The target is an Fe2OG dioxygenase domain-containing protein from flowering plants (Mesangiospermae), and the sequence may cover just one domain. Its site spans strands, helices and loops, with many nonpolar side chains and some charged ones.

Target sequence: MGIVAHTDPGVLVVLAQDGVGGLQVKHTGDEGRSQWVDVKPVPGALVINVGDLLQMMSNDEYKSVEHRVVMNTQEEASVSIALFFNPRKRGDSNFYGPLPELVSPENAAKYRNFTIPEFLETFSRELASKVLLEHFKV

Starting design, a 67-residue minibinder: SPSEGYRRAARRLIELLARAADTGELSDEEIREVIRIIKEMREEAKRSNMDRRIYINELIIVVLLPS

Folding the sequences together gives this model.
Amino acid sequence: MGIVAHTDPGVLVVLAQDGVGGLQVKHTGDEGRSQWVDVKPVPGALVINVGDLLQMMSNDEYKSVEHRVVMNTQEEASVSIALFFNPRKRGDSNFYGPLPELVSPENAAKYRNFTIPEFLETFSRELASKVLLEHFKV
Amino acid sequence: SPSEGYRRAARRLIELLARAADTGELSDEEIREVIRIIKEMREEAKRSNMDRRIYINELIIVVLLPS
Repeated sequence: MGIVAHTDPGVLVVLAQDGVGGLQVKHTGDEGRSQWVDVKPVPGALVINVGDLLQMMSNDEYKSVEHRVVMNTQEEASVSIALFFNPRKRGDSNFYGPLPELVSPENAAKYRNFTIPEFLETFSRELASKVLLEHFKV
Repeated sequence: SPSEGYRRAARRLIELLARAADTGELSDEEIREVIRIIKEMREEAKRSNMDRRIYINELIIVVLLPS
């Protein structure tokens, strides 16, 4: 049994893969059809995943996509180490959303502003990342 | 293999993240820098005709560690 398909909620995840592999990412083509693409291990390389918060803060410049881990027929587990990065808590300033410098008349904000508690509450209620981001879209 | 520009930007990203690893927390300024570095890496990958499915696509960034 591998890791079921999901997106990451935070800013970034840094993943160190072993040589077993099994990480796949979901690529959706021009016609809306999706397929799983292998991310083959590269010796000496790290994988950096964009999270849901970074997608919203970047105003969709970078997208958080579904990924999963599948196992071979021998059920060999991939040993991976992950580091999770999230926004630093700010005392009085609690609102997040598209960074103002990335918003312009030609590139309008795609998400409303929100608080981290609001985001976490929505995340805990909605485990599918697609539904999570739609909650914040304008 | 990645270009020198890509490797320089990737090193900057890893160094930024390494400084934040103890807490796992990024300031607003650090998040802005992450966004800028990723943009530089995408531009380098495009200019260098790298296999973007492996090194940079819309969702996964593969960074070679120095060794």

The binder presents two helices, the loop joining them, and a tail containing a short strand. Each variant is built on the current lead, initially the starting design, and compared with it. Substituted residues always belong to the binder, and the partners they contact to the target. All structures and outcomes come from computational predictions assessed at the interface, not from measurements.

## Variant 1

The substitutions are Ile35 to Pro in the second helix, and Ile61 to Lys, Val63 to Leu and Leu64 to Pro in the strand. Ile35 packs against target Leu54, Ser58 and Tyr62. Ile61 and Val63 form backbone hydrogen bonds with Ile48 and Leu46, while Leu64 rests on Ala45.

The variant scores far below the lead. Both strand bonds disappear, and Pro35 trades Ser58 and Tyr62 packing for Leu99. Lost strand pairing and a proline straining the helix are plausible causes.

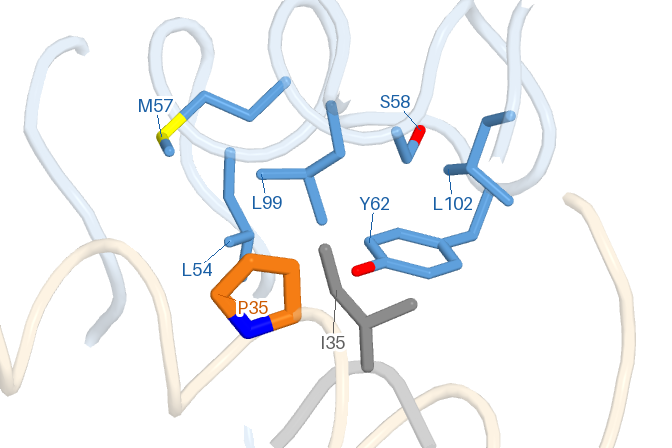
Ile35 to Pro near target Leu54, Ser58 and Tyr62, with the old side chain gray, the new one orange and target residues blue. Only one of the repeated predictions is pictured each time, with dashes for its possible hydrogen bonds; the text follows the consensus of the predictions, so the two can differ.

## Variant 2

This variant combines Leu26 to Met, Ser27 to Asp, Ile35 to Leu and Leu65 to Asn. Loop residue Leu26 covers target Val11 and Phe85, Ser27 grazes Arg88, Ile35 sits against Leu54 and Tyr62, and Leu65 holds Gly44 and Leu46.

The set is predicted to be harmless, without improving the lead. Asp27 forms a salt bridge with Arg88 and Leu35 reaches Leu99, but Met26 leaves Val11 and Asn65 disengages. Gains and losses may cancel.

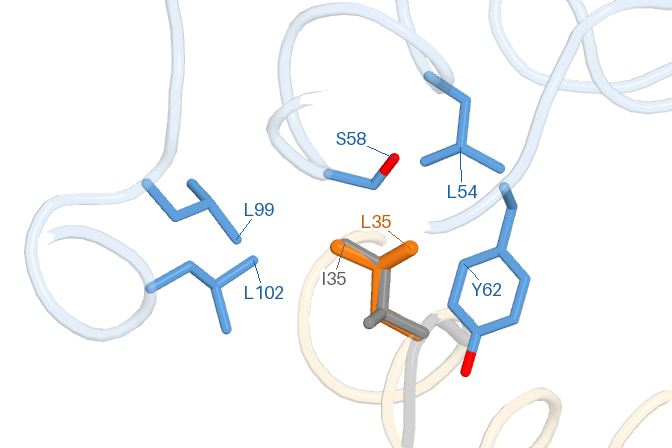
Ile35 to Leu beside target Leu54, Tyr62 and Leu99.

## Variant 3

Ile38 to Trp enlarges a second-helix residue that packs on target Tyr62. Ile56 to Pro alters a loop position with no lasting contact.

The score is essentially unchanged, and the lead stays. Trp38 adds contacts with target Leu12, Ile48, Asn49 and Val50, while binder Ile35 loses its backbone hydrogen bond to Tyr62, possibly offsetting them. Pro56 remains out of contact.

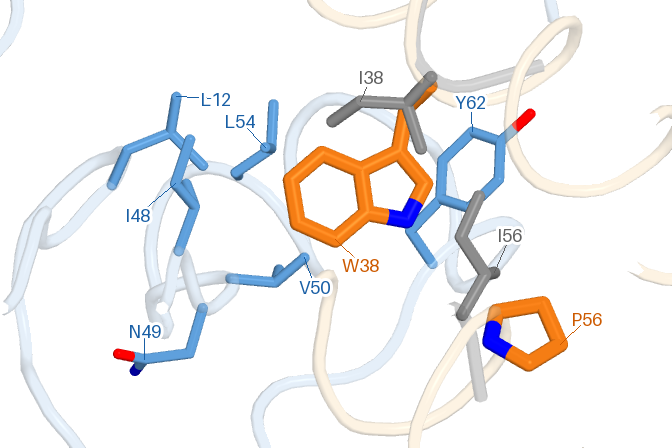
Ile38 to Trp and Ile56 to Pro, with target Leu12, Ile48 and Tyr62.

## Variant 4

Leu59 to Gly removes a tail side chain lying on target Val25 and Val65. Leu65 to Pro replaces the residue bonded to the Gly44 backbone.

The calculation has no preference, so the lead is kept. Gly59 finds a backbone bond with Val50, and Pro65, lacking an amide hydrogen, simply packs on Gly44 and Ala45. These tail positions appear adaptable.

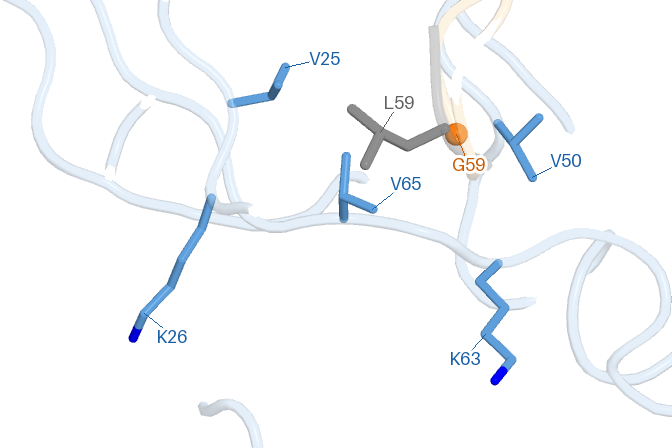
Leu59 to Gly near target Val25, Val50 and Val65.

## Variant 5

Ile31 to Ala and Ile38 to Leu both fall in the second helix. Ile31 packs on target Met57 and Pro87, and Ile38 on Tyr62.

This pair is disfavored by the calculation. Ala31 reaches only Met57. Leu38 keeps Tyr62 and bonds to it through the backbone, while binder Ile35 loses that partner. Shrinking position 31 probably leaves nonpolar surface uncovered, though Leu38 may contribute.

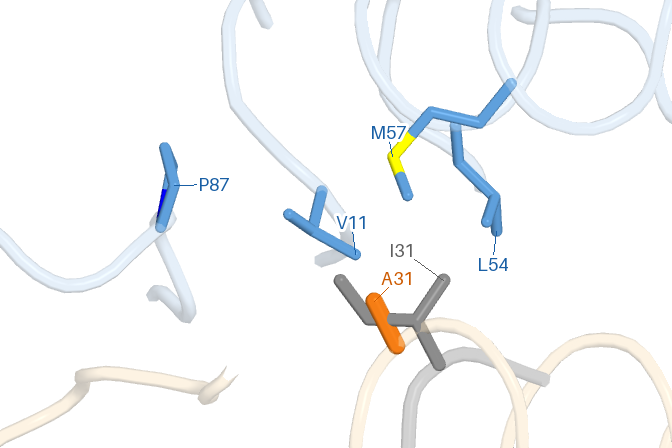
Ile31 to Ala beside target Met57 and Pro87.

## Variant 6

Val34 to Thr and Lys39 to Tyr alter helix residues touching target Leu12 and Tyr62, respectively. Glu58 to Ile and Ile61 to Tyr alter tail residues hydrogen-bonded to His27 and the Ile48 backbone.

The variant scores level with the lead and is not retained. Both helix contacts persist, Ile58 packs on Val25, and Tyr61 lies on Val42 and Ala45. The binder shifts position, so new packing may compensate for the lost bonds.

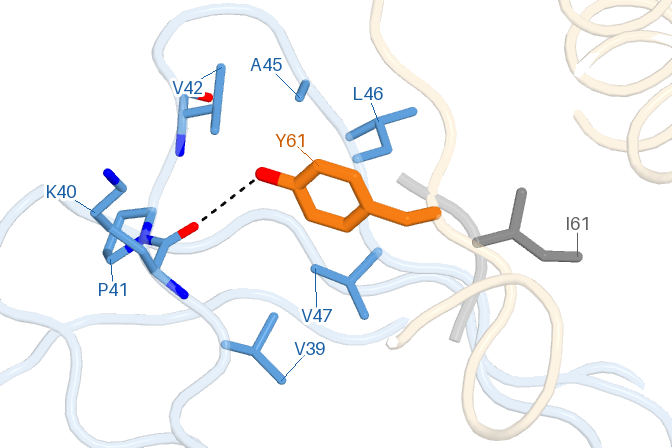
Ile61 to Tyr near target Val42 and Ala45.

## Variant 7

Here the substitutions are Ile14 to Leu, Ile35 to Met, Ile56 to Pro and Ile61 to Leu. First-helix Ile14 only brushes target Leu46 and Ile48, Ile35 meets Leu54, Ser58 and Tyr62, Ile56 has no steady partner, and Ile61 pairs with Ile48.

The combination is predicted to strengthen binding and becomes the current lead. Leu14 packs on Leu46, Met35 adds Leu99 to the existing contacts, and Leu61 exchanges its backbone bond for Val47 packing. Better nonpolar fit is a likely explanation, although no substitution can be credited alone.

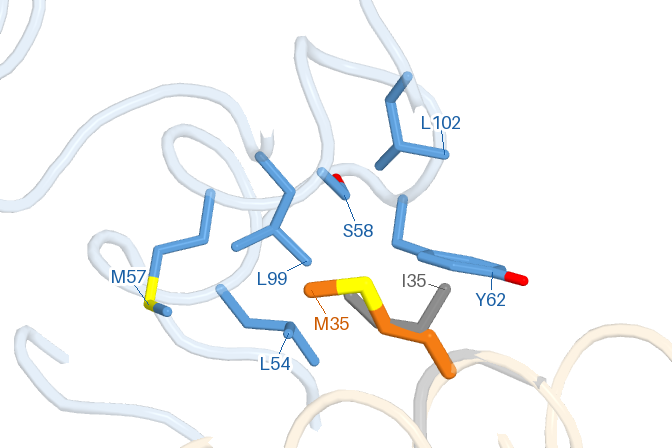
Ile35 to Met among target Leu54, Ser58, Tyr62 and Leu99.

## Variant 8

Ile38 to Trp returns, now with Asn57 to Ser. Ile38 touches target Tyr62, whereas loop residue Asn57 has no regular partner.

This variant scores above the lead and replaces it. Trp38 spans target Leu12, Ile48, Asn49, Val50 and Tyr62, and Ser57 stays free. Binder Met35 gains Leu102, and Arg42 recovers a salt bridge with Glu61. The broad ring seems to suit this mostly nonpolar patch, but given variant 3, its benefit may depend on Ser57 or the substitutions from variant 7.

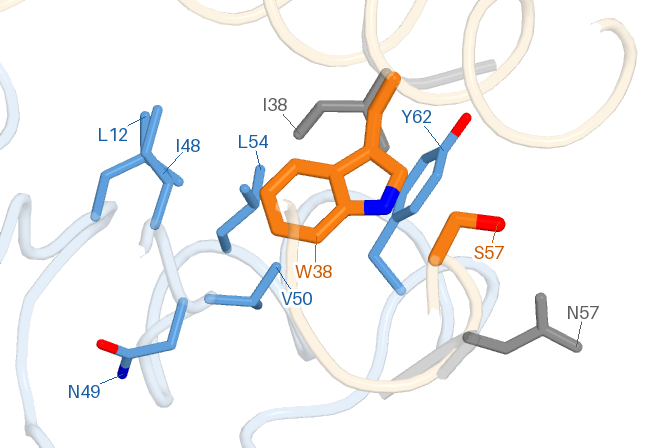
Ile38 to Trp and Asn57 to Ser, with target Leu12, Ile48, Val50 and Tyr62.

## Variant 9

Ser27 to Val changes a loop residue at the edge of target Arg88, and Leu64 to Phe changes the strand residue over Ala45.

Together they are predicted to be harmful. Val27 packs on Arg88, and Phe64 covers both Val42 and Ala45. These added contacts do not explain the decline.

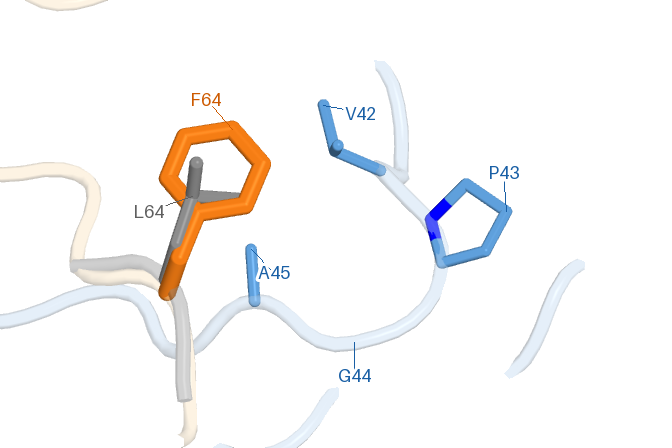
Leu64 to Phe beside target Val42 and Ala45.

## Variant 10

Ala20 to Glu, Arg32 to Val, Arg42 to Glu and Ile54 to Met arrive together. Ala20 packs on target Phe85, Arg32 and Arg42 form salt bridges with Glu101 and Glu61, respectively, and Ile54 skims Val42.

Predicted binding weakens sharply. Glu20 leaves Phe85 for a bridge with Arg88, but both original bridges vanish, and Met54 stays peripheral. Removing positive charges from beside the target's glutamates, and putting an acid near one, is probably costly.

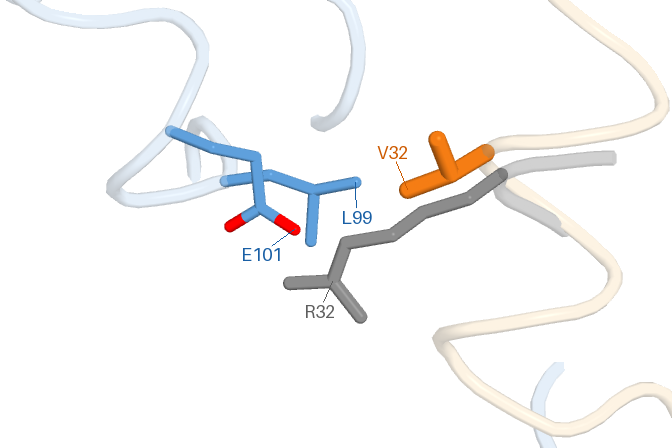
Arg32 to Val near target Leu99 and Glu101.

## Variant 11

The substitutions are Asp28 to Glu, Met35 to Phe, Lys39 to Leu and Ile60 to Val. Asp28 now bridges to target Arg90, Met35 fills the patch between Leu54 and Leu102, Lys39 grazes Tyr62, and Ile60 packs on Val39 and Val47.

The calculation strongly disfavors this set. Glu28 loses the bridge, Val60 trades Val39 for Asn49, and Leu39 remains marginal. Phe35 keeps its packing partners but loses the backbone bond to Tyr62. Its rigid ring may crowd binder Trp38, which leaves Leu12.

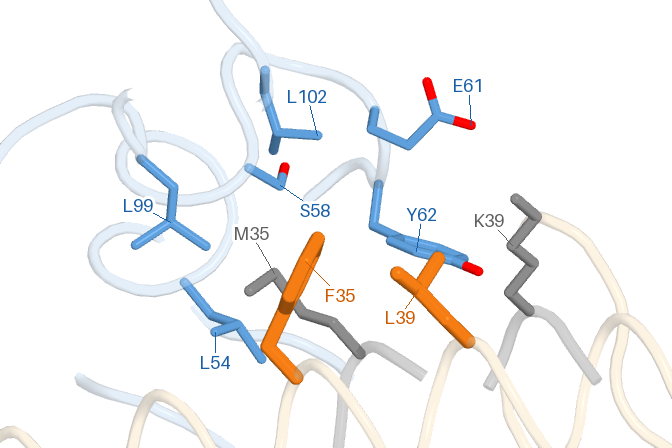
Met35 to Phe and Lys39 to Leu, with target Leu54, Tyr62 and Leu102.

## Variant 12

Leu26 to Ala trims the loop side chain on target Val11 and Phe85. Val62 to Met extends a strand residue that hardly reaches Ala45 and Leu46.

The score falls far below the lead's. Ala26 retains backbone bonds with Asn86 and Arg88 but loses its packing, and binder Leu17 leaves Leu12. Met62 gains Ala45 and Val47. Since methionine at 26 was tolerated, that position likely needs nonpolar bulk.

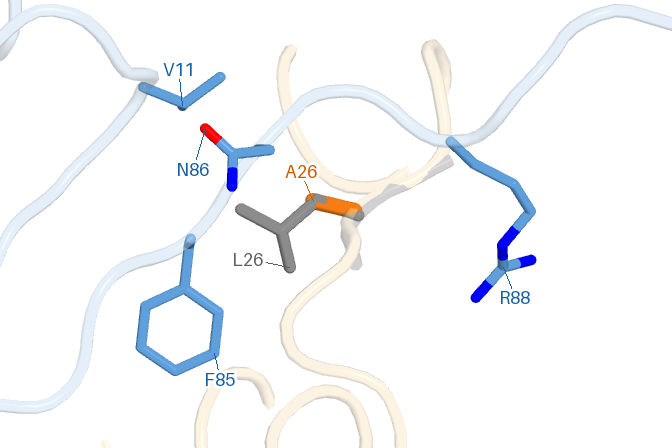
Leu26 to Ala near target Val11 and Phe85.

## Variant 13

Ser27 to Phe and Met35 to Leu accompany Leu61 to Met and Leu65 to Arg. Ser27 borders target Arg88, and Met35 reaches Leu99 and Leu102. Leu61, now paired with Ile48, and Leu65, paired with Gly44, hold the tail.

These substitutions are predicted to weaken binding. Phe27 lies along Arg88, Lys89 and Arg90, but Leu35 misses Leu99 and Leu102, and both tail bonds go. Shorter reach and a looser tail may add up.

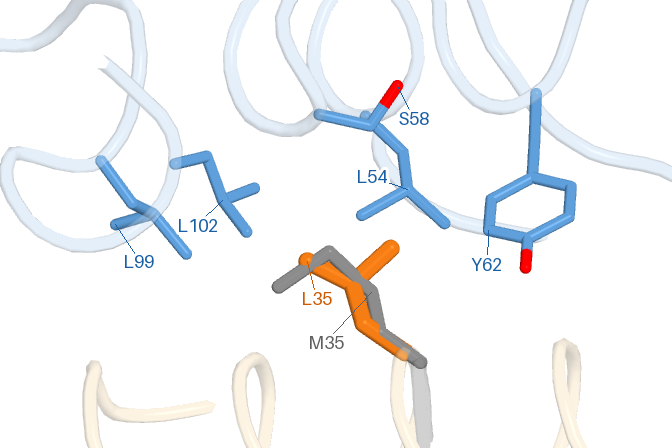
Met35 to Leu with target Leu54, Leu99 and Leu102.

## Variant 14

Glu25 to Arg reverses a loop charge lying against target Arg88. Val63 to Thr makes polar a strand residue that bonds to Leu46 and packs on Ile48.

The pair scores below the lead. Arg25 packs on Asn86 and Arg88 and bonds to the Pro87 backbone, while Thr63 loses both strand contacts. Weaker strand anchoring is a likely cause, perhaps with repulsion between the arginines.

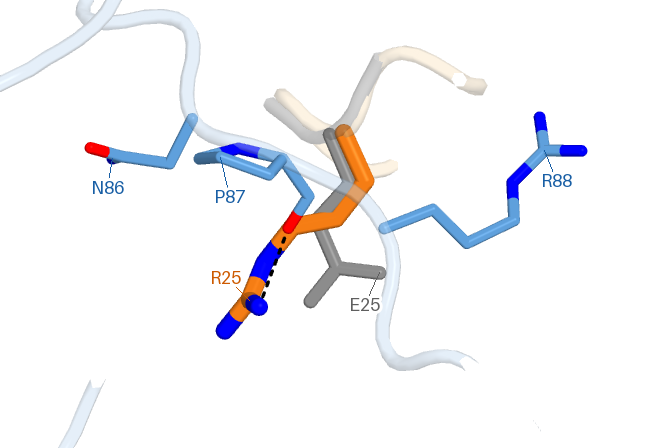
Glu25 to Arg beside target Asn86, Pro87 and Arg88.

## Variant 15

This variant carries Leu17 to His, Arg42 to Glu, Leu61 to Ala and Val63 to Thr. First-helix Leu17 packs on target Leu12 and Phe85, Arg42 engages Glu61 and Tyr62, and Leu61 and Val63 pair with Ile48 and Leu46.

The predicted harm is large. His17 keeps its partners and adds Val14, but brings polarity to a hydrophobic patch. Glu42 loses the salt bridge, and both strand bonds break. Any of these could contribute.

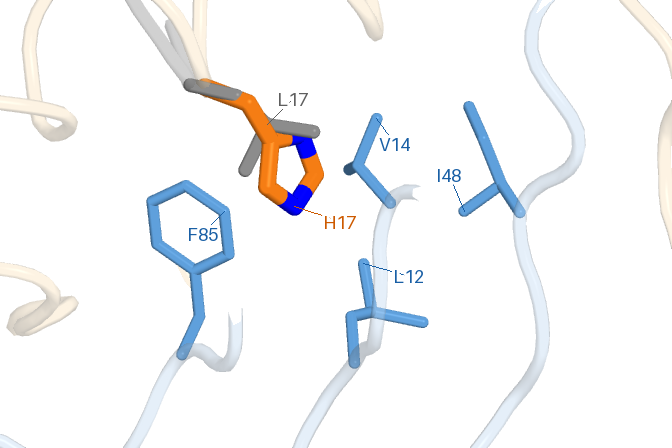
Leu17 to His among target Leu12, Val14 and Phe85.

## Variant 16

Val63 to Ile and Leu64 to Pro are neighbors in the strand. Val63 contacts target Leu46 and Ile48, and Leu64 covers Ala45.

The calculation treats the pair as neutral, leaving the lead in place. Ile63 preserves the backbone bond and packing, while Pro64 only brushes Gly44 and Ala45. Position 64 seems dispensable when a nonpolar, beta-branched residue holds 63.

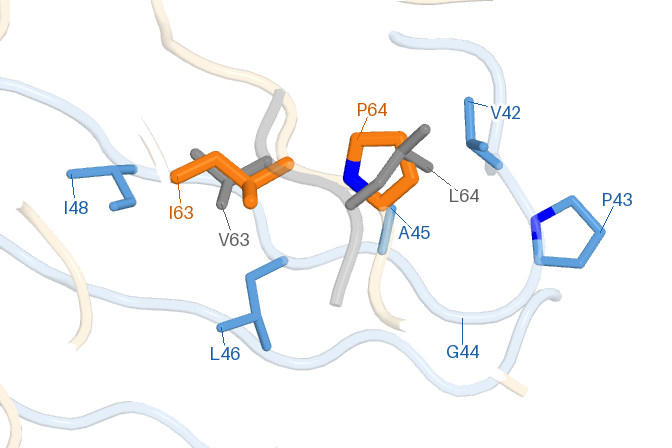
Val63 to Ile and Leu64 to Pro, with target Ala45, Leu46 and Ile48.

## Variant 17

Glu25 to Met replaces the loop residue on target Arg88. Ile31 to Ser replaces the helix residue now packed against Val11, Met57 and Pro87.

The result scores well below the lead. Met25 still packs on Arg88, but Ser31 makes only glancing contacts. As in variant 5, a small side chain at 31 probably underfills this hydrophobic spot, though the lost charge at 25 may also matter.

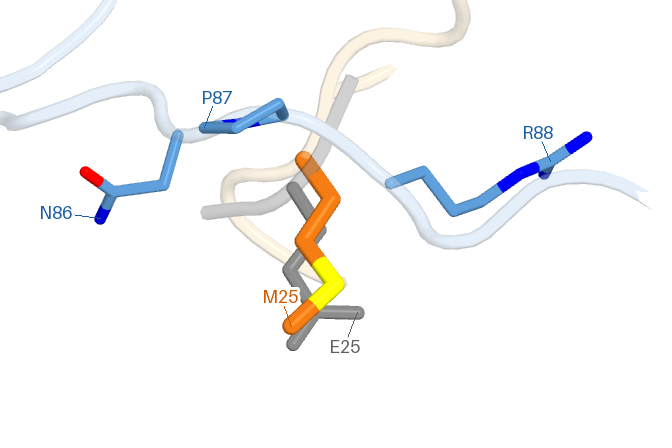
Glu25 to Met near target Pro87 and Arg88.

## Variant 18

Leu16 to Val and Ile60 to Thr join Val63 to Ile and Leu64 to Pro. First-helix Leu16 has no steady target contact, Ile60 packs on Val39 and Val47, Val63 pairs with Leu46, and Leu64 touches Ala45.

The calculation disfavors this variant by a wide margin. Thr60 gives up its packing for a hydrogen bond to Asn49, while positions 63 and 64 behave as in variant 16. That neutral result points to Thr60 or Val16 as the cause.

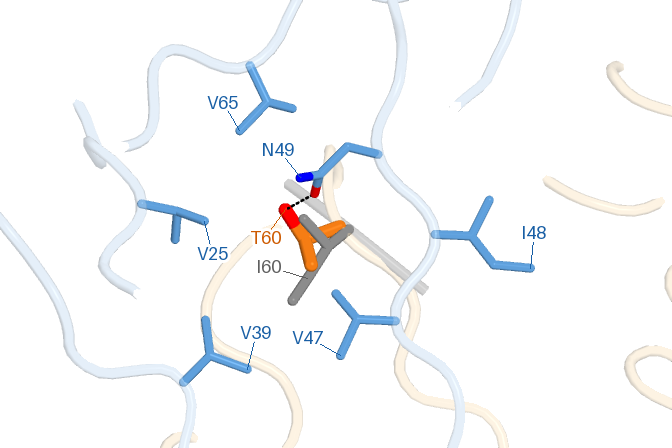
Ile60 to Thr near target Val39, Val47 and Asn49.

## Variant 19

Leu16 to Val, Ile60 to Thr and Leu64 to Pro recur with Glu25 to Gln. Leu16 lacks a target partner, Ile60 covers Val39 and Val47, Leu64 meets Ala45, and Glu25 lies on Arg88.

A large loss of binding is again predicted. Gln25 keeps Arg88, and Thr60 again turns to Asn49. A hydrogen bond may poorly replace nonpolar packing here, but valine's low helix propensity at 16 could also be responsible.

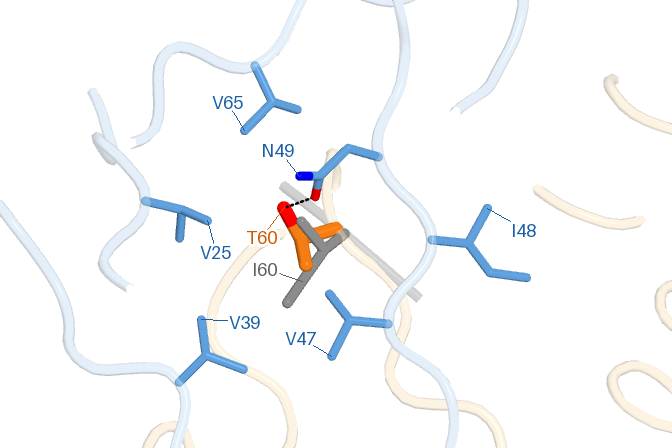
Ile60 to Thr with target Val39, Val47 and Asn49.

## What the predictions favor

The best design is variant 8, which scores far above the start and has a confidently predicted interface. It carries Ile14 to Leu, Ile35 to Met, Ile38 to Trp, Ile56 to Pro, Asn57 to Ser and Ile61 to Leu.

Final sequence: SPSEGYRRAARRLLELLARAADTGELSDEEIREVMRIWKEMREEAKRSNMDRRIYPSELILVVLLPS

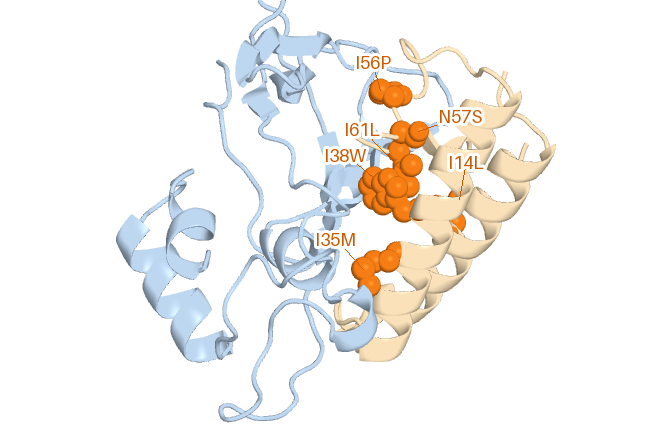
The final complex, with the target pale blue, the binder pale orange and side chains differing from the start as orange spheres.

The predictions favor a substantial nonpolar core. Binder Leu17, Leu26 and Ile31 cover the target's Val11, Leu12, Met57, Phe85 and Pro87. Flexible Met35 reaches from target Leu54 to Leu102, and aromatic Trp38 spans Leu12, Ile48 and Tyr62. In the tail, they favor isoleucine at 60 and valine or isoleucine at 63, with the strand paired to target Leu46 and Ile48.

Around this core, the favored charges are complementary: binder Arg32 and Arg42 face target Glu101 and Glu61, while binder Asp28 and Glu30 face Arg90 and Arg88. Positions 59, 64 and 65 tolerate some change.

The calculation disfavors variants with small residues at 26 or 31, threonine at 60 or 63, or glutamate at 42, although each was tested alongside other substitutions. Extra contacts at the edges are not predicted to make up for lost core packing.